Researcher: The target is 5-hydroxyisourate hydrolase from Pseudomonadota: MAGITTHVLDLANGRPMAGVRIELFDLGTTPPTLLAQALSNADGRTDEPMLAAQAARPGDFELRFAVGEHFKDSNALAEVVPVRFTVFDPTQHYHVPLLCSPWCFSTYRGS

The starting nanobody, numbered sequentially along its chain, is: QLQLQESGPGLVKPSETLSLTCTVSGGSDSDELIIDSWIRQPPGKGLEWIGHINDNGITYYNPSLENRVTISVDTSKNQFSLKLSSVTAADTAVYYCARLLWSIEVDDYRFYRGQGTLVTVSS

Predicted starting complex, target first:
């Protein structure tokens, strides 16, 4: 199933992060084009894909995760974490999770 | 299910190296990505992530600690370890090891954490 989805996890607590503001940008324009915005739900996912299958296209994209409010006690280095990725084959599903701690993240794109 | 147990000295002198080992017992699926983490909780404070190591050997460390921390894996013993050098009283905390198992196929995870071990830095 084509499209772009995400999942936000707190590595320190082993729990999904709800209420994280997530934005998807198309970097193929100047300035970048905002394609979608959402809040993560109780499962740390979005209720709908960040990019629907019918809107899937090749290009460079960036998800922006507003995680600073969730790590205020940890003296986080970044309030918004950007994750850039390239869609080469838009018929494939791109799952771009964010595995958060306040200073480190890792992402993984599924197919 | 997986069980994790921290082991190591509970008392460490200032300027020395804190060394802990996490032993993992129980079964896991071979299809899952493994992320092994160390986390601590100083007295009266929240959880602080120290770092983690992926099953491909790549490490990530808390920037405030990264010049003092080493995380390593011994797969033959199903263990992973923490070394924190040049400790001070500020490093007194309950230390936890944790394992996150991520299934790429179903985009889901399982998280396991040990009971924790208190490490006191005192002369």
């Amino acid at each position: 199933m084509a499209g772009i989805t995400t999942h936000v996890l707190d590595l320190a607590n082993g729990r999904p992060m709800a209420g994280v503001r997530i934005e998807l940008f198309d970097l193929g324009t100047t300035p970048p084009t905002l394609l979608a915005q959402a809040l993560s739900n109780a499962d740390g996912r979005t209720d709908e894909p960040m990019l629907a299958a019918q809107a899937a296209r090749p290009g460079d994209f960036e998800l922006r995760f507003a995680v600073g409010e969730h790590f205020k006690d940890s003296n986080a280095l970044a309030e918004v974490v950007p994750v850039r990725f390239t869609v080469f084959d838009p018929t494939q599903h791109y799952h771009v999770p964010l595995l958060c701690s306040p200073w480190c993240f890792s992402t993984y794109r599924g197919s | 299910q997986l069980q994790l147990q921290e082991s190591g000295p509970g008392l460490v002198k200032p300027s020395e190296t804190l060394s802990l080992t996490c032993t993992v017992s129980g079964g896991s699926d071979s299809d899952e990505l493994i992320i092994d983490s160390w986390i601590r909780q100083p007295p009266g404070k929240g959880l602080e992530w120290i770092g983690h190591i992926n099953d491909n050997g790549i490490t990530y460390y808390n920037p405030s600690l990264e010049n003092r921390v080493t995380i390593s894996v011994d797969t033959s013993k199903n263990q992973f370890s923490l070394k924190l050098s040049s400790v001070t009283a500020a490093d007194t905390a309950v230390y936890y090891c944790a394992r996150l198992l991520w299934s790429i196929e179903v985009d889901d995870y399982r998280f396991y954490r040990g009971q924790g071990t208190l490490v006191t830095v005192s002369s």

Modeller: Every structure and change in binding here is predicted, not measured.

Researcher: The binder's Ile104, in CDR3, has no steady target contact. Phenylalanine in its place would impair recognition. True?

Modeller: Not true; predicted recognition stays steady. Phe104 rests against target Tyr108, and binder Ile35 meets target Leu11, without evident benefit. The starting design remains the running best.

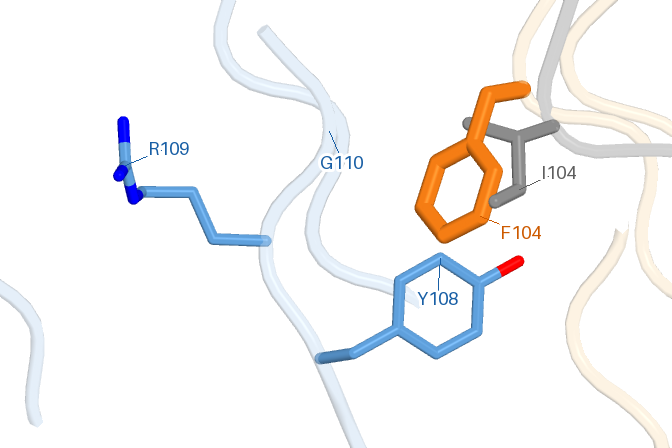
Phenylalanine (orange) in place of Ile104 (gray), with target Tyr108, Arg109 and Gly110 (blue). Only one of the repeated predictions is pictured each time, with dashes for its possible hydrogen bonds; a bond that most other predictions lack is treated as absent in the text.

Researcher: Tyr60 in CDR2 grazes target Phe105, and Leu100 in CDR3 grazes target Leu11. Does aspartate in place of Tyr60, with phenylalanine in place of Leu100, gain or lose affinity?

Modeller: Neither, as predicted, so both edits are dropped. Asp60 lies against target Cys104 and Phe100 against target Leu9 and Leu11. Their effects could be small or could cancel.

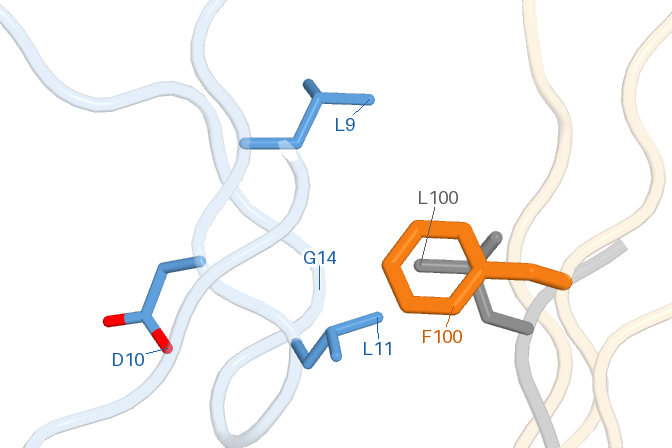
Phenylalanine in place of Leu100, with target Leu9 and Leu11.

Researcher: Trp102 in CDR3 sits against target His7, Leu9, Pro97 and Leu99. True or false: tyrosine in its place changes binding very little.

Modeller: False; predicted binding improves greatly, making this the running best. Tyr102 keeps those contacts and hydrogen-bonds to target His7 and His95, while binder Ile35 gains target Leu11. Tyrosine probably suits this partly polar site because its ring covers the nonpolar residues while its hydroxyl satisfies the histidines.

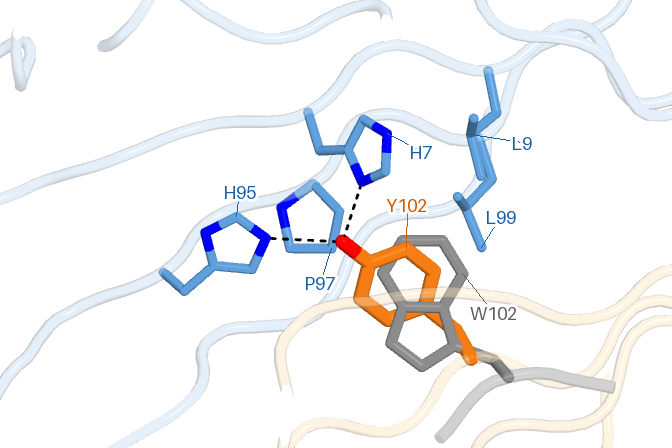
Tyrosine in place of Trp102, with target His7, Leu9, His95, Pro97 and Leu99.

Researcher: Tyr109 in CDR3 touches target His7 and Leu9 and hydrogen-bonds to the target's Gly14 backbone. Is valine in its place, with glycine in place of the histidine-bound Tyr102, likely to make the binder stickier?

Modeller: No, it is predicted to be far less sticky, and is discarded. No reliable binding arrangement emerges. Losing both rings plausibly hollows out the interface, though the edits' shares are unknown.

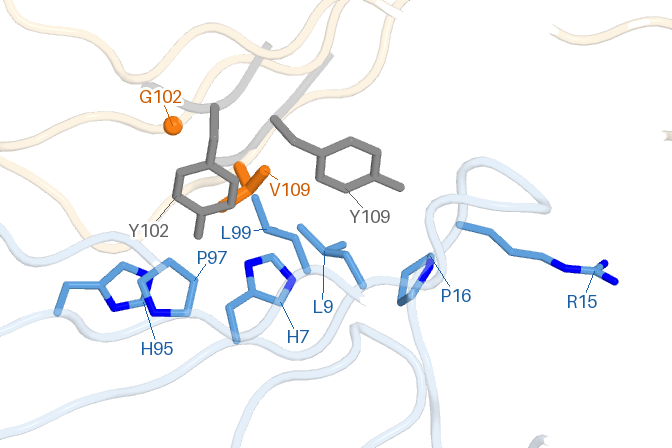
Valine in place of Tyr109 and glycine in place of Tyr102, with target His7, Leu9 and His95.

Researcher: Ile35 in CDR1 contacts target Leu11 and Leu99. Suppose we put tyrosine in its place, and tryptophan in place of Tyr102 beside the target histidines. An upgrade?

Modeller: No, a large predicted downgrade, with no dependable structure to inspect. Undoing the favorable Tyr102 edit probably contributes, so Tyr35 cannot be judged separately.

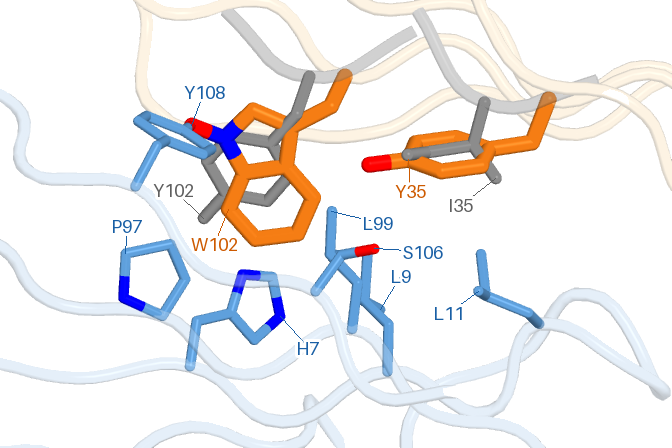
Tryptophan in place of Tyr102 and tyrosine in place of Ile35, with target His7, Leu11 and Leu99.

Researcher: His52 in CDR2 brushes target Leu11, Cys104 and Ser106, and Asp108 in CDR3 forms a salt bridge with target Arg45. Leucine in place of His52 plus glutamine in place of Asp108 would impair recognition. True?

Modeller: True, predicted recognition is severely impaired. The binder's placement is too uncertain for contacts to explain why, and either edit could be responsible.

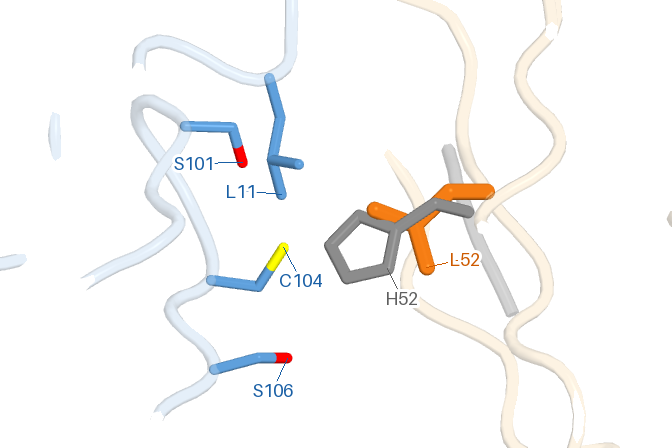
Leucine in place of His52, with target Leu11, Cys104 and Ser106.

Researcher: Asp107 in CDR3 touches target His95 and hydrogen-bonds to target His93 and, through its own backbone, Arg45. Does serine in its place gain or lose affinity, together with glutamine in place of Tyr109, beside target His7, Leu9 and Gly14?

Modeller: It loses predicted affinity. Ser107 keeps target Arg45 and His95 but not His93, and Gln109 keeps only target Leu9. Binder Ile104 and Phe111 pick up target Pro97 and Ala12 respectively, apparently too little to offset the lost ring and hydrogen bonds.

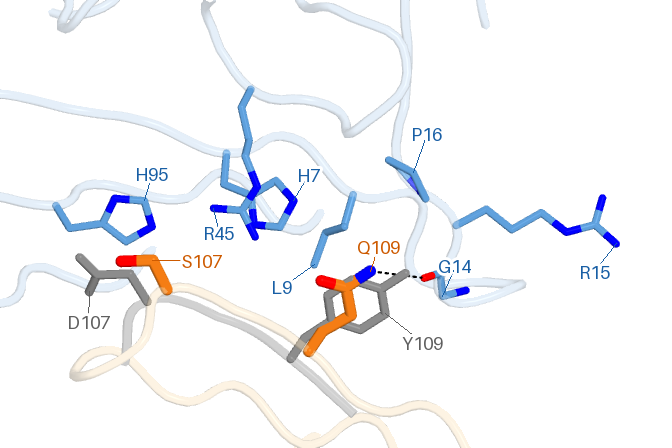
Glutamine in place of Tyr109 and serine in place of Asp107, with target Leu9, Gly14, Arg45 and His95.

Researcher: Binder Leu100 now skims target Leu9, Leu11 and Leu99, and binder Ile104 touches target Gly110. True or false: phenylalanine in place of each changes binding very little.

Modeller: False; predicted binding improves, and both join Tyr102 in the running best. Phe100 covers target Leu9, Leu11, Gly14 and Leu99, while Phe104 spans target His95, Pro97, Tyr108, Arg109 and Gly110. Binder Tyr109 adds target Arg15 and Pro16, although binder Ile39, Tyr102 and Asp107 lose target Ala12, Leu99 and His93 respectively.

The larger rings probably fill loosely occupied space. Both appear in earlier neutral designs, so they may depend on each other or on Tyr102.

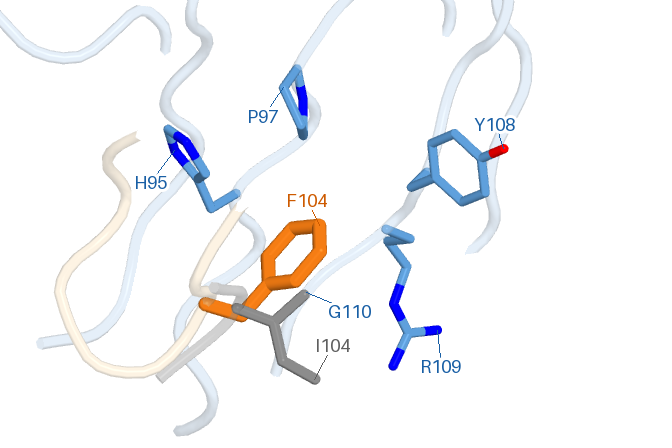
Phenylalanine in place of Ile104, with target His95, Pro97 and Tyr108.

Researcher: Asn54 in CDR2 just reaches target Ser106. Is phenylalanine in its place, with histidine in place of Phe104 on the patch around target Pro97, likely to make the binder stickier?

Modeller: No, far less sticky in the prediction. Phe54 leans on target Ser106, but His104 retains only target Tyr108. Among other rearrangements, target His7 hydrogen-bonds to binder Asp107 instead of Tyr102. The more polar histidine may suit that patch poorly, though Phe54 could share the blame.

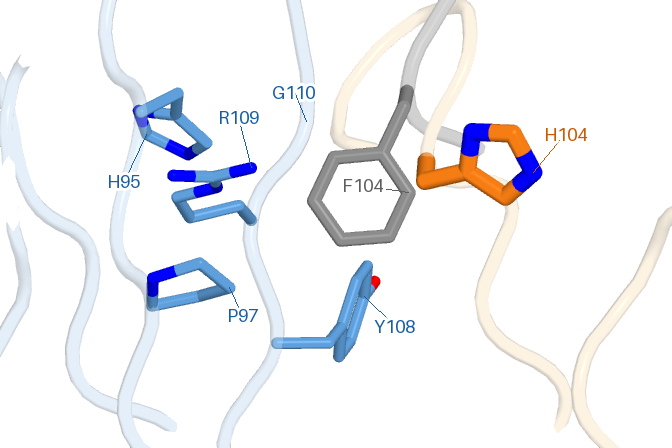
Histidine in place of Phe104, with target His95, Pro97 and Tyr108.

Researcher: Phe111 in CDR3 lies along target Ala12, Asn13 and Gly14. Would tyrosine in its place be an upgrade?

Modeller: No, more of a wash as modelled, so Phe111 stays. Tyr111 trades packing against target Ala12 for a hydrogen bond to its backbone, which may only repay the cost of taking the hydroxyl out of water.

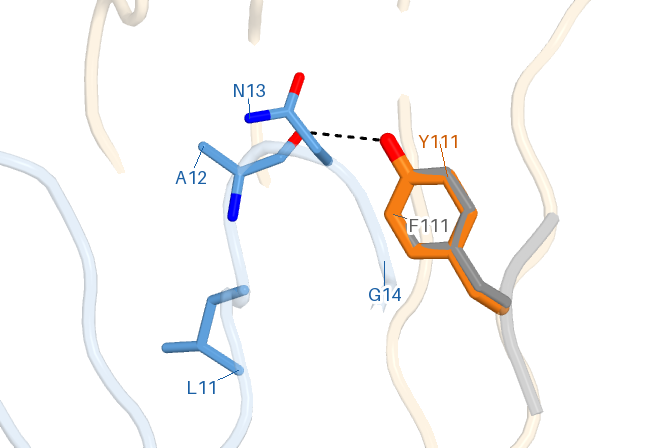
Tyrosine in place of Phe111, with target Ala12, Asn13 and Gly14.

Researcher: Binder Asp107 currently touches target His95 and bonds through its backbone to target Arg45. Glutamate in its place would impair recognition. True?

Modeller: Not true; predicted recognition improves, and Glu107 enters the running best. It keeps both contacts and restores the hydrogen bond to target His93. Its extra methylene probably gives the same charged group the reach it needs.

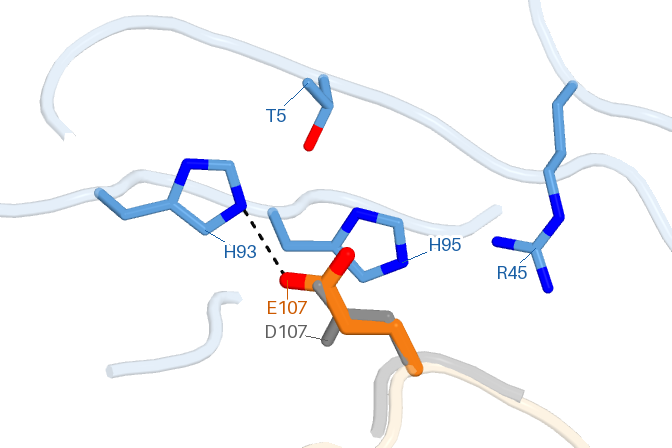
Glutamate in place of Asp107, with target Arg45, His93 and His95.

Researcher: With that glutamate present, binder Phe111 still lines target Ala12 through Gly14. Does tyrosine in its place now gain or lose affinity?

Modeller: Neither gain nor loss is predicted, and Phe111 stays. The same bond to the target's Ala12 backbone forms, suggesting that either ring serves here.

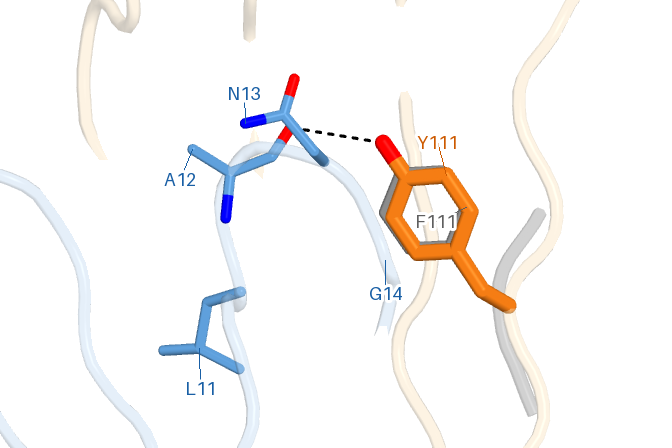
Tyrosine in place of Phe111, with target Leu11 through Gly14.

Researcher: Asn56 in CDR2 makes no lasting target contact. True or false: leucine in its place changes binding very little.

Modeller: True, as computed, and the edit is not kept. Leu56 finds no steady partner either, so its greasy side chain presumably has nothing to bury against.

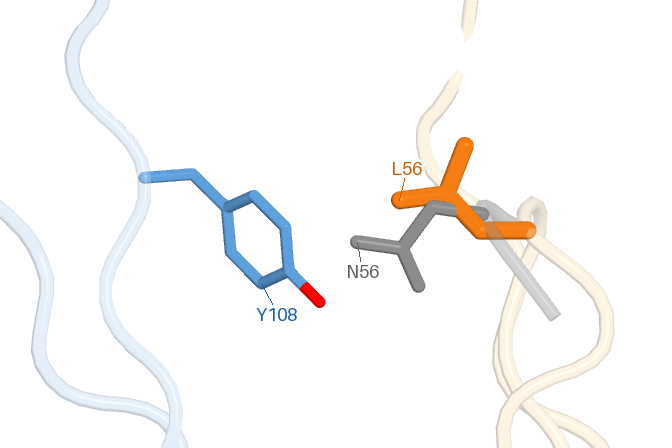
Leucine in place of Asn56, with target Tyr108.

Researcher: Binder Asn54 only brushes target Ser106. Is aspartate in its place likely to make the binder stickier?

Modeller: No, predicted binding is about unchanged, so Asn54 stays. Asp54 has no stable target contact, suggesting that the light touch contributes little.

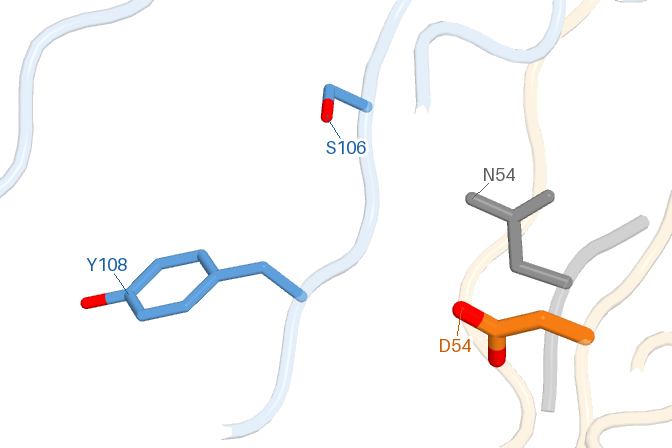
Aspartate in place of Asn54, with target Ser106 and Tyr108.

Researcher: Binder Phe104 rests on target His95, Pro97, Tyr108 and Gly110. Suppose leucine takes its place. An upgrade?

Modeller: No, a predicted wash, and Phe104 stays. Leu104 keeps all but target His95, while binder Phe111 loses target Ala12. Hydrophobic coverage seems to matter more here than aromaticity.

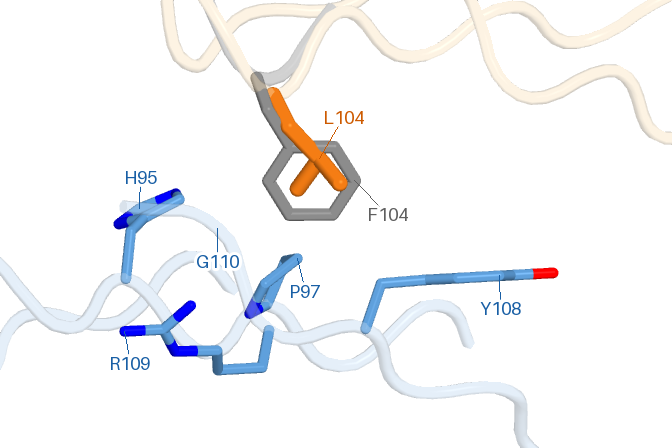
Leucine in place of Phe104, with target His95, Pro97, Tyr108 and Gly110.

Researcher: Binder Asp108 pairs with target Arg45, and binder Tyr109 covers target Leu9, Gly14, Arg15 and Pro16. Tryptophan in place of Asp108 plus glutamine in place of Tyr109 would impair recognition. True?

Modeller: True, predicted recognition suffers. Trp108 lies against target Arg45 without a salt bridge, and Gln109 holds only target Leu9. Both designs containing Gln109 fare worse, which points toward the missing tyrosine, but neither isolates it.

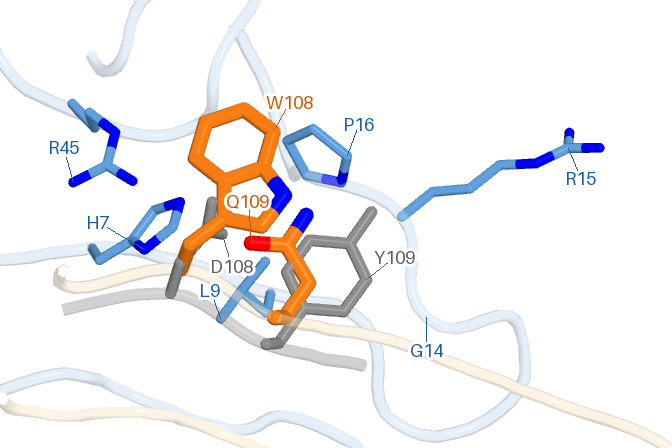
Glutamine in place of Tyr109 and tryptophan in place of Asp108, with target Leu9, Pro16 and Arg45.

Researcher: Does aspartate in place of Tyr109 alone gain or lose affinity, given that tyrosine's packing and its bond to the target's Gly14 backbone?

Modeller: It loses a great deal of predicted affinity. The binder shifts, and Asp109 hydrogen-bonds to target His7 and His95 and forms a salt bridge with target Arg45. Binder Tyr102 finds other contacts but loses its bond to target His7, and binder Phe100 leaves target Leu11. The new polar contacts apparently cannot replace the ring and the arrangement it supports.

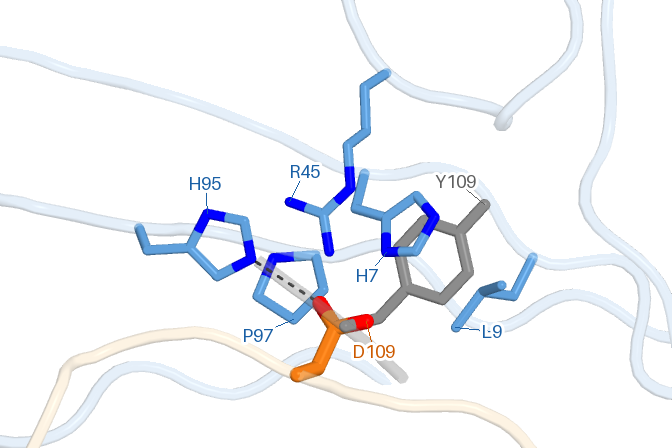
Aspartate in place of Tyr109, with target His7, Arg45 and His95, and the old binder overlaid on the new pose.

Researcher: Tyr61 in CDR2 has no consistent target contact. True or false: asparagine in its place changes binding very little.

Modeller: True in the prediction, and Tyr61 stays. Asn61 also lacks a steady contact, so this side chain probably lies outside the interface.

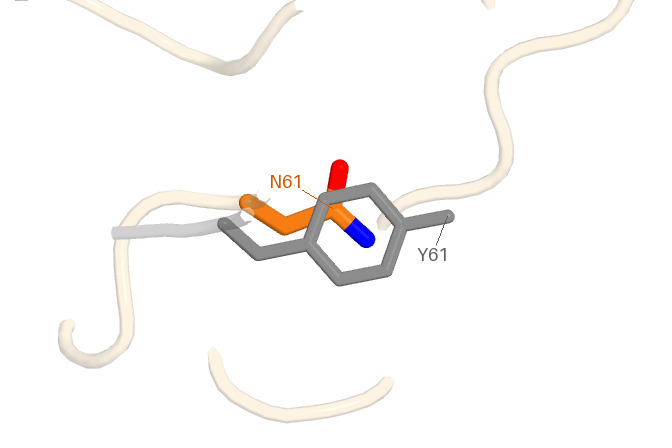
Asparagine in place of Tyr61, with no target residue close enough to draw.

Researcher: Binder Asp108 has that salt bridge to target Arg45. Is asparagine in its place likely to make the binder stickier?

Modeller: No, binding is expected to stay about the same, and Asp108 remains. Asn108 only grazes target His7 and Arg45, binder Asn54 gains a hydrogen bond to target Tyr108, and binder Phe111 loses target Ala12. The salt bridge seems dispensable, or the new bond compensates.

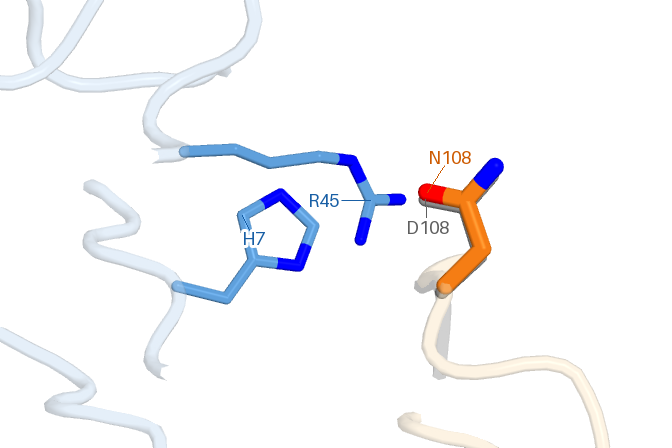
Asparagine in place of Asp108, with target His7 and Arg45.

Researcher: Which design is best overall?

Modeller: The one carrying Phe100, Tyr102, Phe104 and Glu107, which has a confidently modelled interface and far better predicted binding than the start: QLQLQESGPGLVKPSETLSLTCTVSGGSDSDELIIDSWIRQPPGKGLEWIGHINDNGITYYNPSLENRVTISVDTSKNQFSLKLSSVTAADTAVYYCARFLYSFEVEDYRFYRGQGTLVTVSS

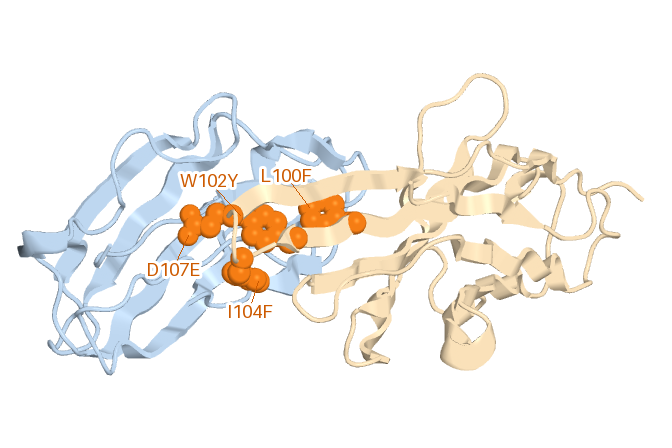
The final complex, with the target pale blue, the binder pale orange and side chains that differ from the start as orange spheres.

Researcher: What does this target want from a binder?

Modeller: The predictions favor a CDR3 that combines hydrophobic coverage with well-placed hydrogen bonds. The clearest preferences are tyrosine at binder position 102, reaching target His7 and His95; tyrosine at 109, covering target Leu9 and Gly14 through Pro16; and glutamate at 107, reaching target His93.

Phenylalanines at binder positions 100 and 104 are favored together, over the target's leucine patch and Pro97 region respectively, though leucine also serves at 104. Binder position 111 accepts phenylalanine or tyrosine, and 108 aspartate or asparagine. Framework Trp49, Asn62 and Pro63 meet the target around Trp103, but their importance is untested.

The predictions argue against replacing either key tyrosine, especially with tryptophan at 102 or aspartate at 109, and, less certainly, against histidine at 104. Single edits at binder positions 54, 56 and 61, which scarcely engage the target, bring no predicted gain.